The starting design is an 82-residue helical minibinder that rests its second and third helices against a bacterial phosphoesterase.

Target sequence: MNSRATIIGLISDTHGLVRPEVFAALQGVSQIFHAGDVGPADVLTELAAIAPIRAVYGNTDAPGRADLVECIEDVIDGVRIVVTHGHELGSPTPPKLVGAFPKADVIVYGHTHQQLVTKAARRIVVNPGAAGPRRFKLQPCVAKLYIWQGQADVELIPLGVAVEE

Starting binder sequence: NDEKELERLKDKLKKIYKWFKKSGDGKHYERVTKKLIKLAARVLAEGDKKAIRRLVELLKAFVKFLRVNFGITDEDLDHHHQ

A model of the two together, with the target as the first chain:
Amino acid sequence: MNSRATIIGLISDTHGLVRPEVFAALQGVSQIFHAGDVGPADVLTELAAIAPIRAVYGNTDAPGRADLVECIEDVIDGVRIVVTHGHELGSPTPPKLVGAFPKADVIVYGHTHQQLVTKAARRIVVNPGAAGPRRFKLQPCVAKLYIWQGQADVELIPLGVAVEE
Amino acid sequence: NDEKELERLKDKLKKIYKWFKKSGDGKHYERVTKKLIKLAARVLAEGDKKAIRRLVELLKAFVKFLRVNFGITDEDLDHHHQ
Repeated sequence: MNSRATIIGLISDTHGLVRPEVFAALQGVSQIFHAGDVGPADVLTELAAIAPIRAVYGNTDAPGRADLVECIEDVIDGVRIVVTHGHELGSPTPPKLVGAFPKADVIVYGHTHQQLVTKAARRIVVNPGAAGPRRFKLQPCVAKLYIWQGQADVELIPLGVAVEE
Repeated sequence: NDEKELERLKDKLKKIYKWFKKSGDGKHYERVTKKLIKLAARVLAEGDKKAIRRLVELLKAFVKFLRVNFGITDEDLDHHHQ
């Protein structure tokens, strides 16, 4: 692990649940981006115990909440980052997200609950997966985004017991 | 037993909160500690055993993190001579 990297926690689709494993999984991050479908404000309070947090609306979050924004756009150590839930694109896919945010170096999204990392040239599109209640076949997941001198990489971090098959 | 542990952790967070207020260091974690004390009190009053157990695990991790990262000792937390 590069000790000079900026490390950002990525989490999505908590739907009201913060699993205790998240605390260990996101150790060392300087801040957390939440990609939407948060649930009650208590979720953000609990995640703030790890690091400062910013969160976007998902389709299940009530409108008018002061603790959520429509989209996060930031530049960290020369890396342009966008965080969006993606529900306004219908069924968000990496091509749709790249089309919507053509200048972003890293696009973080949620909504589909499916962890996914695609890397093309200098662009990363990442869904950290859903960290909330376990769906039938999906393992809960979070991610870390590592940023170093204009470069970025992503590590997906499954929560709980991995399914061998 | 989880109810008693959550009460103990809430009391420990109150001592940590006082430490943050006196030190002037760690404003983010000072605010979060205050909010987590209130959350623990609400969860205790509601009595949901699953919620209590989950919050116990989270608060244990948080207290450990704070003590390591801010160097908070048992002596610091037992300073109640006034």

All structures and binding effects described here are computed predictions, not measurements. Along the binder's second helix, His28 and Tyr29 hydrogen-bond to the target backbone, Val32 covers target Ala48 and Ala49, and Leu39 and Arg42 face an acidic patch formed by target Asp42 and Glu46. On the third helix, Arg54 reaches target Val18 and Glu46, while Ala61, Phe62 and Phe65 gather around target Phe23.

The first round makes the binder replacement Leu39Ala, and with it in place the design is predicted to bind far worse. Leucine lies against target Asp42 and Glu46, whereas alanine makes no lasting contact. Even acidic side chains offer carbon surface for packing, and a methyl group is probably too short to reach it.

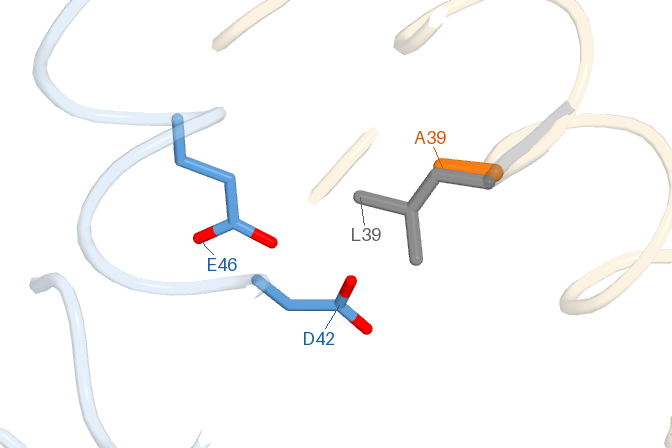
Leu39Ala beside target Asp42 and Glu46, with the old side chain gray, the new one orange and target residues blue. Here and below, any dashes link polar atoms that lie close in one sampled model; some don't hold up in repeat predictions, and the text doesn't count them.

After Arg42Ala, in round two, the modelled interface is far less stable. The salt bridge to target Asp42 disappears, and new packing by binder His28 and Tyr29 does not compensate. The charge pair appears to be an important anchor for the second helix.

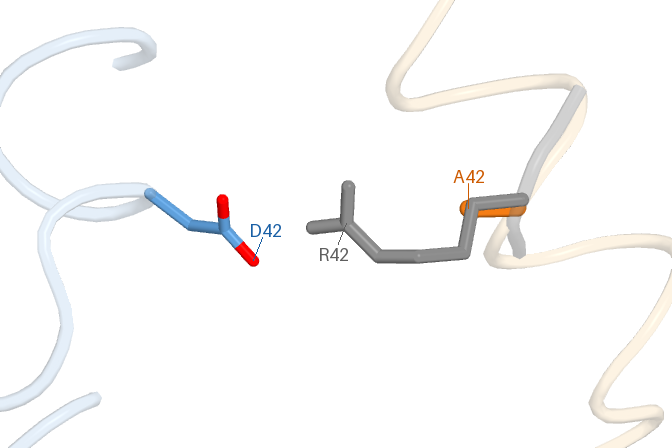
Arg42Ala beside target Asp42.

With Tyr29Gln and Glu57Ala, in round three, the predicted hold on the target tightens. Binder position 29 gives up its hydrogen bond to the backbone of target Ile50, while Ala57 keeps the contact with target Pro20. Binder Leu58 gains target Val18 and Phe23, and Phe65 reaches target Gln27, although binder Leu36 and Arg54 lose some packing. Removing a charge beside the nonpolar proline may help, but neither replacement is tested alone. Both carry forward into the incumbent, the best design so far.

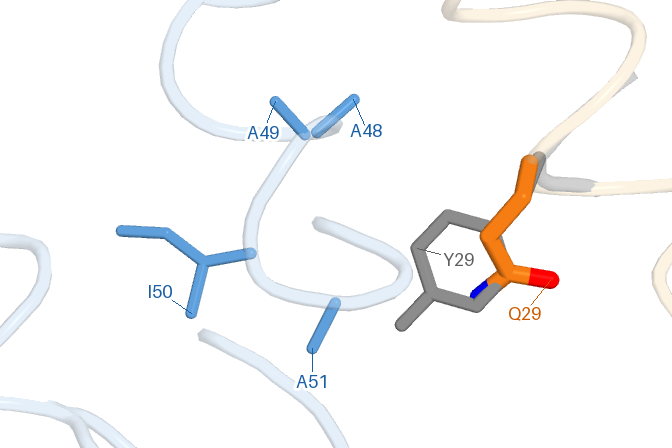
Tyr29Gln beside target Ala48, Ala49, Ile50 and Ala51.

The binder bearing Arg54Gln and Ala61Lys, in round four, is expected to engage the target far less tightly than the incumbent does. No reliable pose emerges, so only the old contacts offer clues. Glutamine cannot reproduce the salt bridge from Arg54 to target Glu46, and lysine puts a long, charged chain where alanine meets target Phe23.

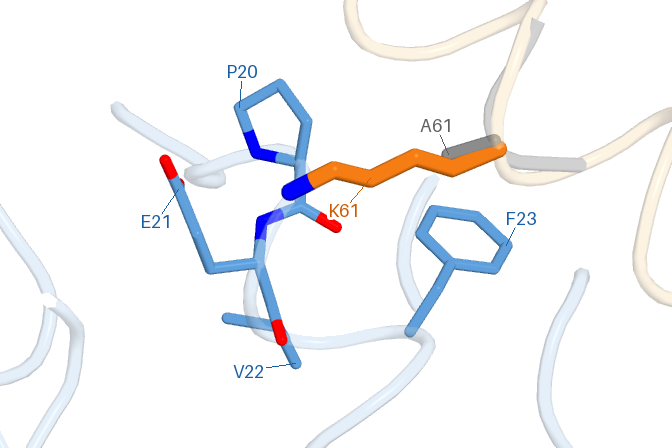
Ala61Lys, with the variant laid onto the earlier pose, beside target Pro20, Glu21, Val22 and Phe23.

The His28Leu variant of round five is predicted to bind far less avidly than the incumbent. Histidine hydrogen-bonds to the backbone of target Ala48 and rests against target Ala48, Ala51 and Pro52. The variant cannot be placed with confidence, but leucine lacks both the flat ring and the hydrogen-bonding side chain, which suggests that nonpolar bulk is insufficient here.

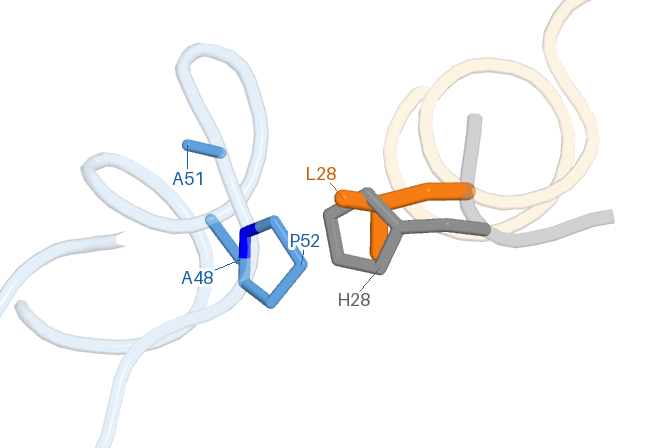
His28Leu beside target Ala48, Ala51 and Pro52.

In round six, Arg54Val and Leu58Val leave the computed hold far looser, and the pose uncertain. Valine can form neither the arginine's hydrogen bond to the backbone of target Val18 nor its salt bridge to target Glu46. At binder position 58, it may also be too short to span target Val18, Phe23 and Glu46 as leucine does.

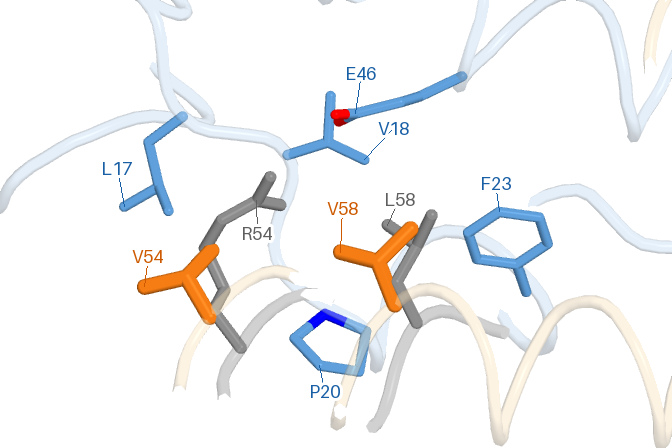
Arg54Val and Leu58Val beside target Leu17, Val18, Pro20, Phe23 and Glu46.

With Leu36Phe and Arg42Ser in place, in round seven, the design is predicted to bind worse. It adopts a different pose, in which Ser42 makes a backbone hydrogen bond with target Gln27 and the salt bridge to target Asp42 is gone. Binder Leu36 only grazes the target, and the larger phenylalanine finds no steady contact. Losing the charge pair is a plausible cause, given round two.

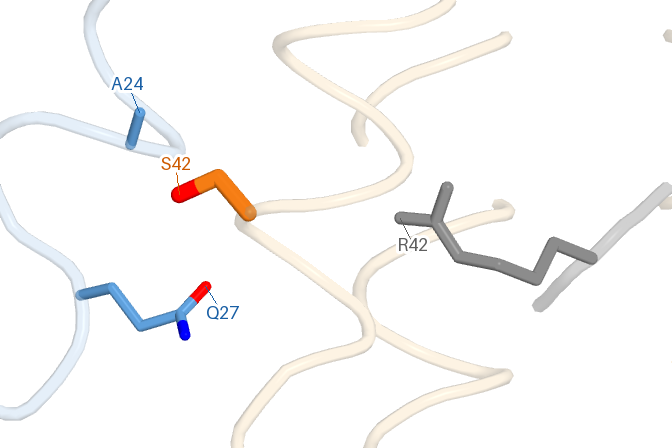
Arg42Ser, with the old binder laid onto the new pose, beside target Ala24 and Gln27.

After Arg54Trp and Ala57Leu, in round eight, the modelled interface is far less stable. Tryptophan lies against target Leu17 and Pro20 but forfeits the arginine's polar links to target Val18 and Glu46. Leucine touches target Pro20, as alanine does, while binder Phe65 and Asn69 lose their contacts with target Gln27. The added nonpolar surface seems a poor exchange for these interactions.

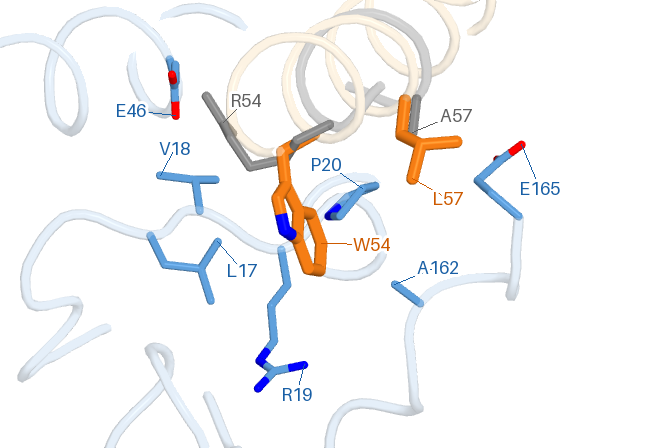
Arg54Trp and Ala57Leu among target residues including Leu17, Val18, Pro20 and Glu46.

With Ala61Asp and Phe65Leu, in round nine, the predicted hold loosens. Both new residues still touch target Phe23, but leucine lacks the phenylalanine's reach to target Gln27 and Ile50, and binder Leu58 loses target Val18 and Phe23. Thinner packing could explain the result, as could the cost of shielding a carboxylate from water beside an aromatic ring.

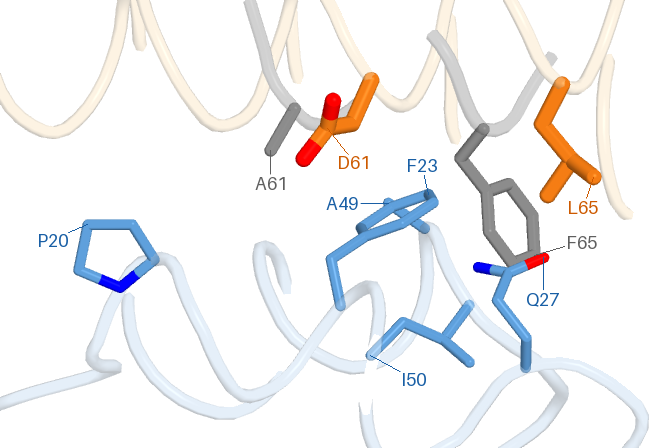
Ala61Asp and Phe65Leu beside target Pro20, Phe23, Gln27, Ala49 and Ile50.

The binder bearing Ala61Arg and Phe62Met, in round ten, is expected to engage the target far less tightly than the incumbent does. The pose shifts and both positions leave target Phe23: arginine pairs with target Glu46, and methionine settles against target Thr45, Glu46 and Ala49. Binder His28, Val32 and Lys35 each lose packing. New salt bridges apparently cannot repay this displacement.

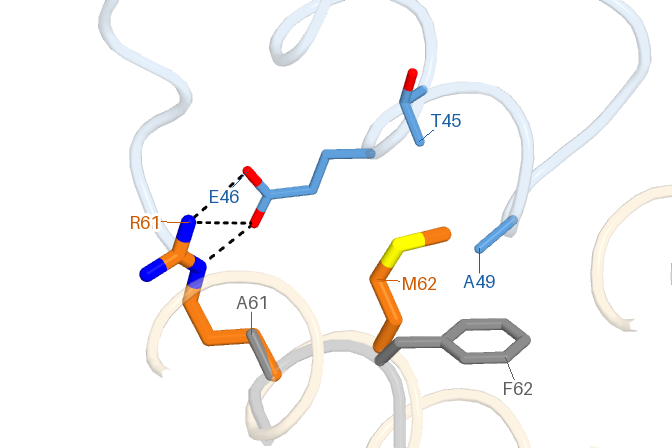
Ala61Arg and Phe62Met, with the old binder laid onto the new pose, beside target Thr45, Glu46 and Ala49.

The variant with Leu39Val and Asn69Glu, in round eleven, is predicted to bind far less avidly. It has no dependable pose to inspect. Valine may fall short of target Asp42 and Glu46, as alanine does, while glutamate adds a charge where asparagine hydrogen-bonds to target Gln27. Either replacement could be responsible.

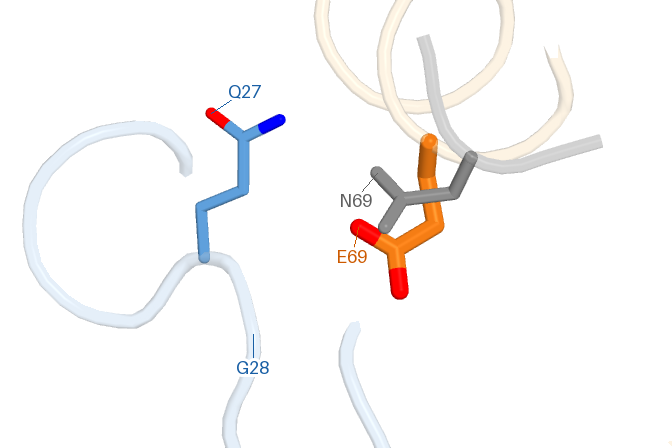
Asn69Glu beside target Gln27 and Gly28.

In round twelve, Leu58Ile leaves the computed hold tighter. Isoleucine keeps the contacts with target Val18, Phe23 and Glu46 and adds target Pro20, although binder Lys35 leaves target Thr45. Since the two side chains are isomers, the benefit probably comes from shape, with branching nearer the backbone fitting this largely nonpolar patch more closely. Ile58 joins the incumbent.

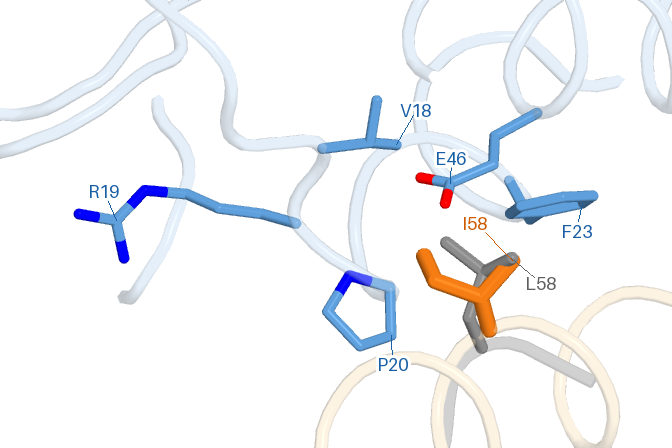
Leu58Ile beside target Val18, Arg19, Pro20, Phe23 and Glu46.

With Val32Ala and Ala61Phe in place, in round thirteen, the design is predicted to bind far worse. Ala32 merely brushes target Ala48 and Ala49, which valine covers. Phe61 meets the same target residues as alanine, Pro20 and Phe23, but binder Phe65 loses target Phe23 and Asn69 loses its hydrogen bond. The pair may open a gap beneath one helix while crowding the other.

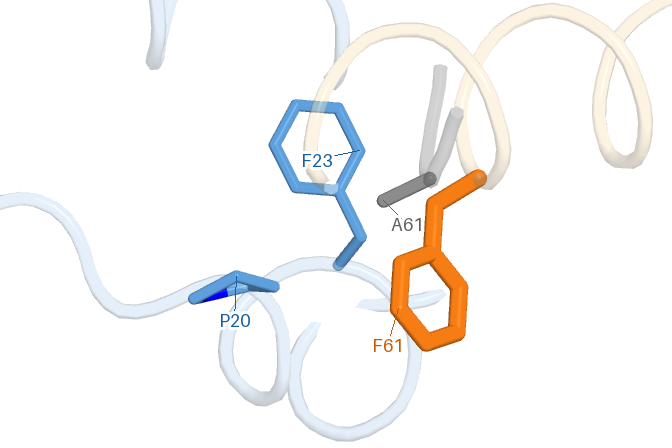
Ala61Phe beside target Pro20 and Phe23.

After Leu39Ala and Ala61Val, in round fourteen, the interface is predicted to be far less stable, and its geometry is unresolved. Leu39Ala is already costly alone in the starting design, so the result says little about whether valine fits against target Pro20 and Phe23.

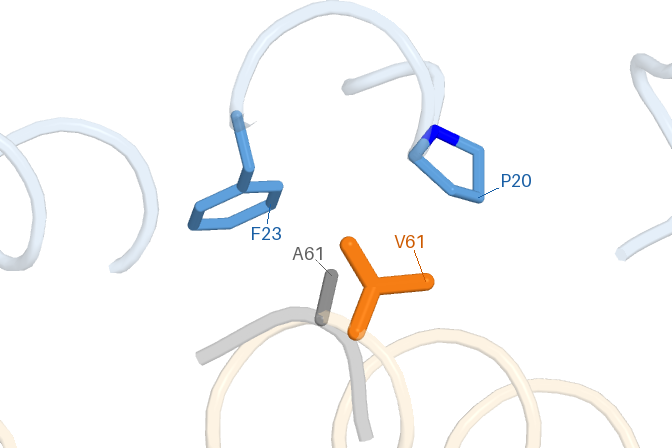
Ala61Val beside target Pro20 and Phe23.

With Ala57Phe, in round fifteen, the modelled hold loosens greatly. The ring rests on target Pro20, which the incumbent's alanine only skims, but binder Ala61 loses that proline and Asn69 loses its hydrogen bond to target Gln27. A bulky residue here may prop the rest of the helix away from the surface.

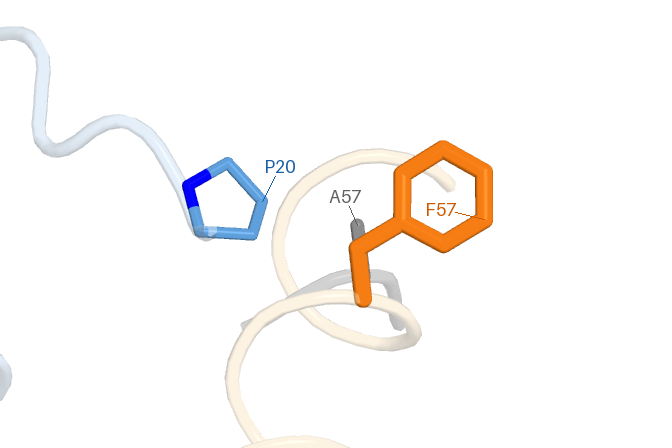
Ala57Phe beside target Pro20.

The binder bearing Ala51Arg and Phe62Tyr, in round sixteen, is expected to engage the target more tightly than the incumbent does. Where alanine has no regular partner, Arg51 forms salt bridges with target Asp42 and Glu46, and binder Arg54 gives up its own bridge to the latter. Tyrosine preserves the packing against target Phe23 and Ala49, and binder Gln29 gains a hydrogen bond to the backbone of that alanine. Charge pairing is an attractive explanation, though the two replacements are not separated. Both carry forward.

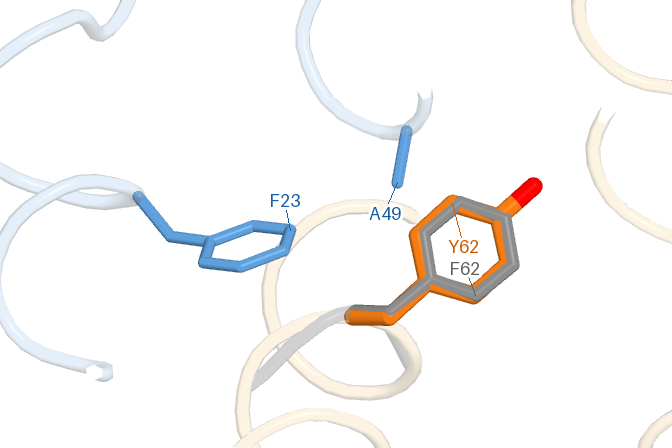
Phe62Tyr beside target Phe23 and Ala49.

The variant with Arg51Gly and Ile58Phe, in round seventeen, is predicted to bind far less avidly than the new incumbent. Glycine removes the bridges to target Asp42 and Glu46 and generally weakens helices. Phe58 loses target Pro20, as does binder Ala61. Lost charge pairing and a poorer fit may both contribute, despite some new contacts elsewhere.

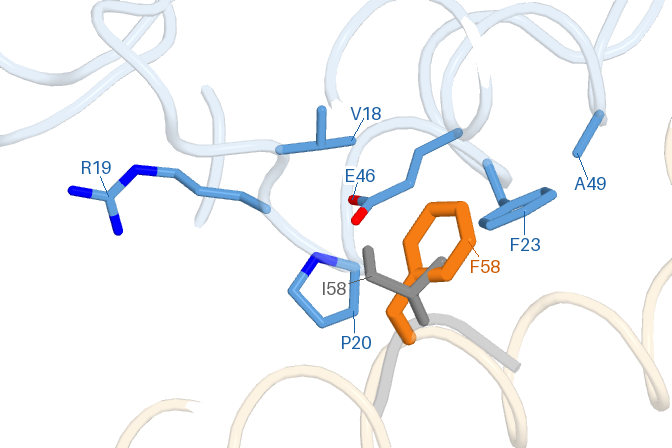
Ile58Phe among target residues including Val18, Pro20, Phe23 and Glu46.

In round eighteen, Ala61Lys and Tyr62Leu leave the computed hold looser. Lysine still meets target Pro20 and Phe23, and leucine still meets target Phe23 and Ala49. Binder Gln29 loses its hydrogen bond to the target backbone, but binder Leu36 and Ile58 gain packing, so the contacts do not clearly explain the decline.

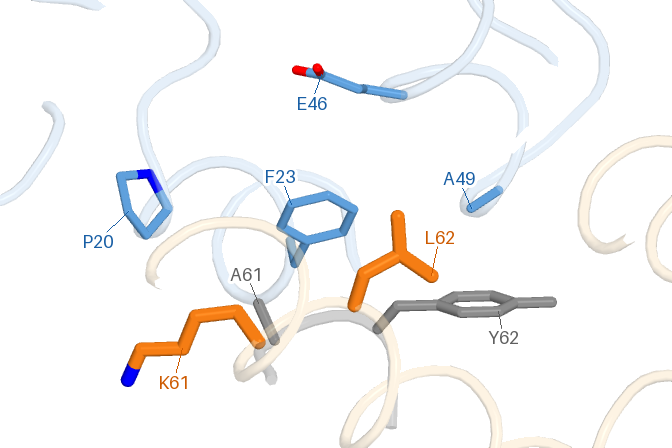
Ala61Lys and Tyr62Leu beside target Pro20, Phe23, Glu46 and Ala49.

The best design overall is the incumbent from round sixteen, carrying Tyr29Gln, Ala51Arg, Glu57Ala, Leu58Ile and Phe62Tyr. It is predicted to bind far better than the starting design, and its interface is modelled with confidence.

Final binder sequence: NDEKELERLKDKLKKIYKWFKKSGDGKHQERVTKKLIKLAARVLAEGDKKRIRRLVAILKAYVKFLRVNFGITDEDLDHHHQ

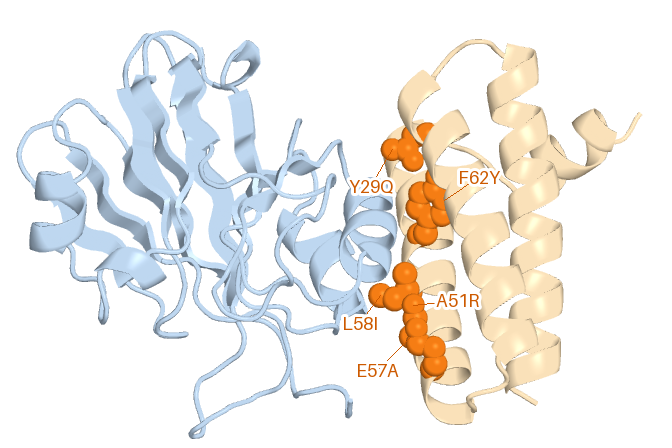
The whole final complex, with the target pale blue, the binder pale orange and side chains that differ from the start as orange spheres.

The predictions favor a binder that answers target Asp42 and Glu46 with positive charge, here Arg42 and Arg51, supported by a leucine at binder position 39. Along the target stretch from Ala48 to Pro52, they favor binder His28 for its ring and hydrogen bond, accompanied in the best design by Gln29 and Val32. Around target Pro20 and Phe23, they favor closely fitted packing, with isoleucine at binder position 58, alanines at 57 and 61, and aromatic rings at 62 and 65, while Asn69 bonds to target Gln27 nearby.

The clearest changes to avoid in the binder are cutting Leu39 or Arg42 back to alanine, exchanging His28 for leucine and placing a large ring at 57. Paired replacements also argue, less directly, against removing Arg54, although it makes no steady contact in the best design, and against enlarging Ala61 or giving up the rings that flank target Phe23.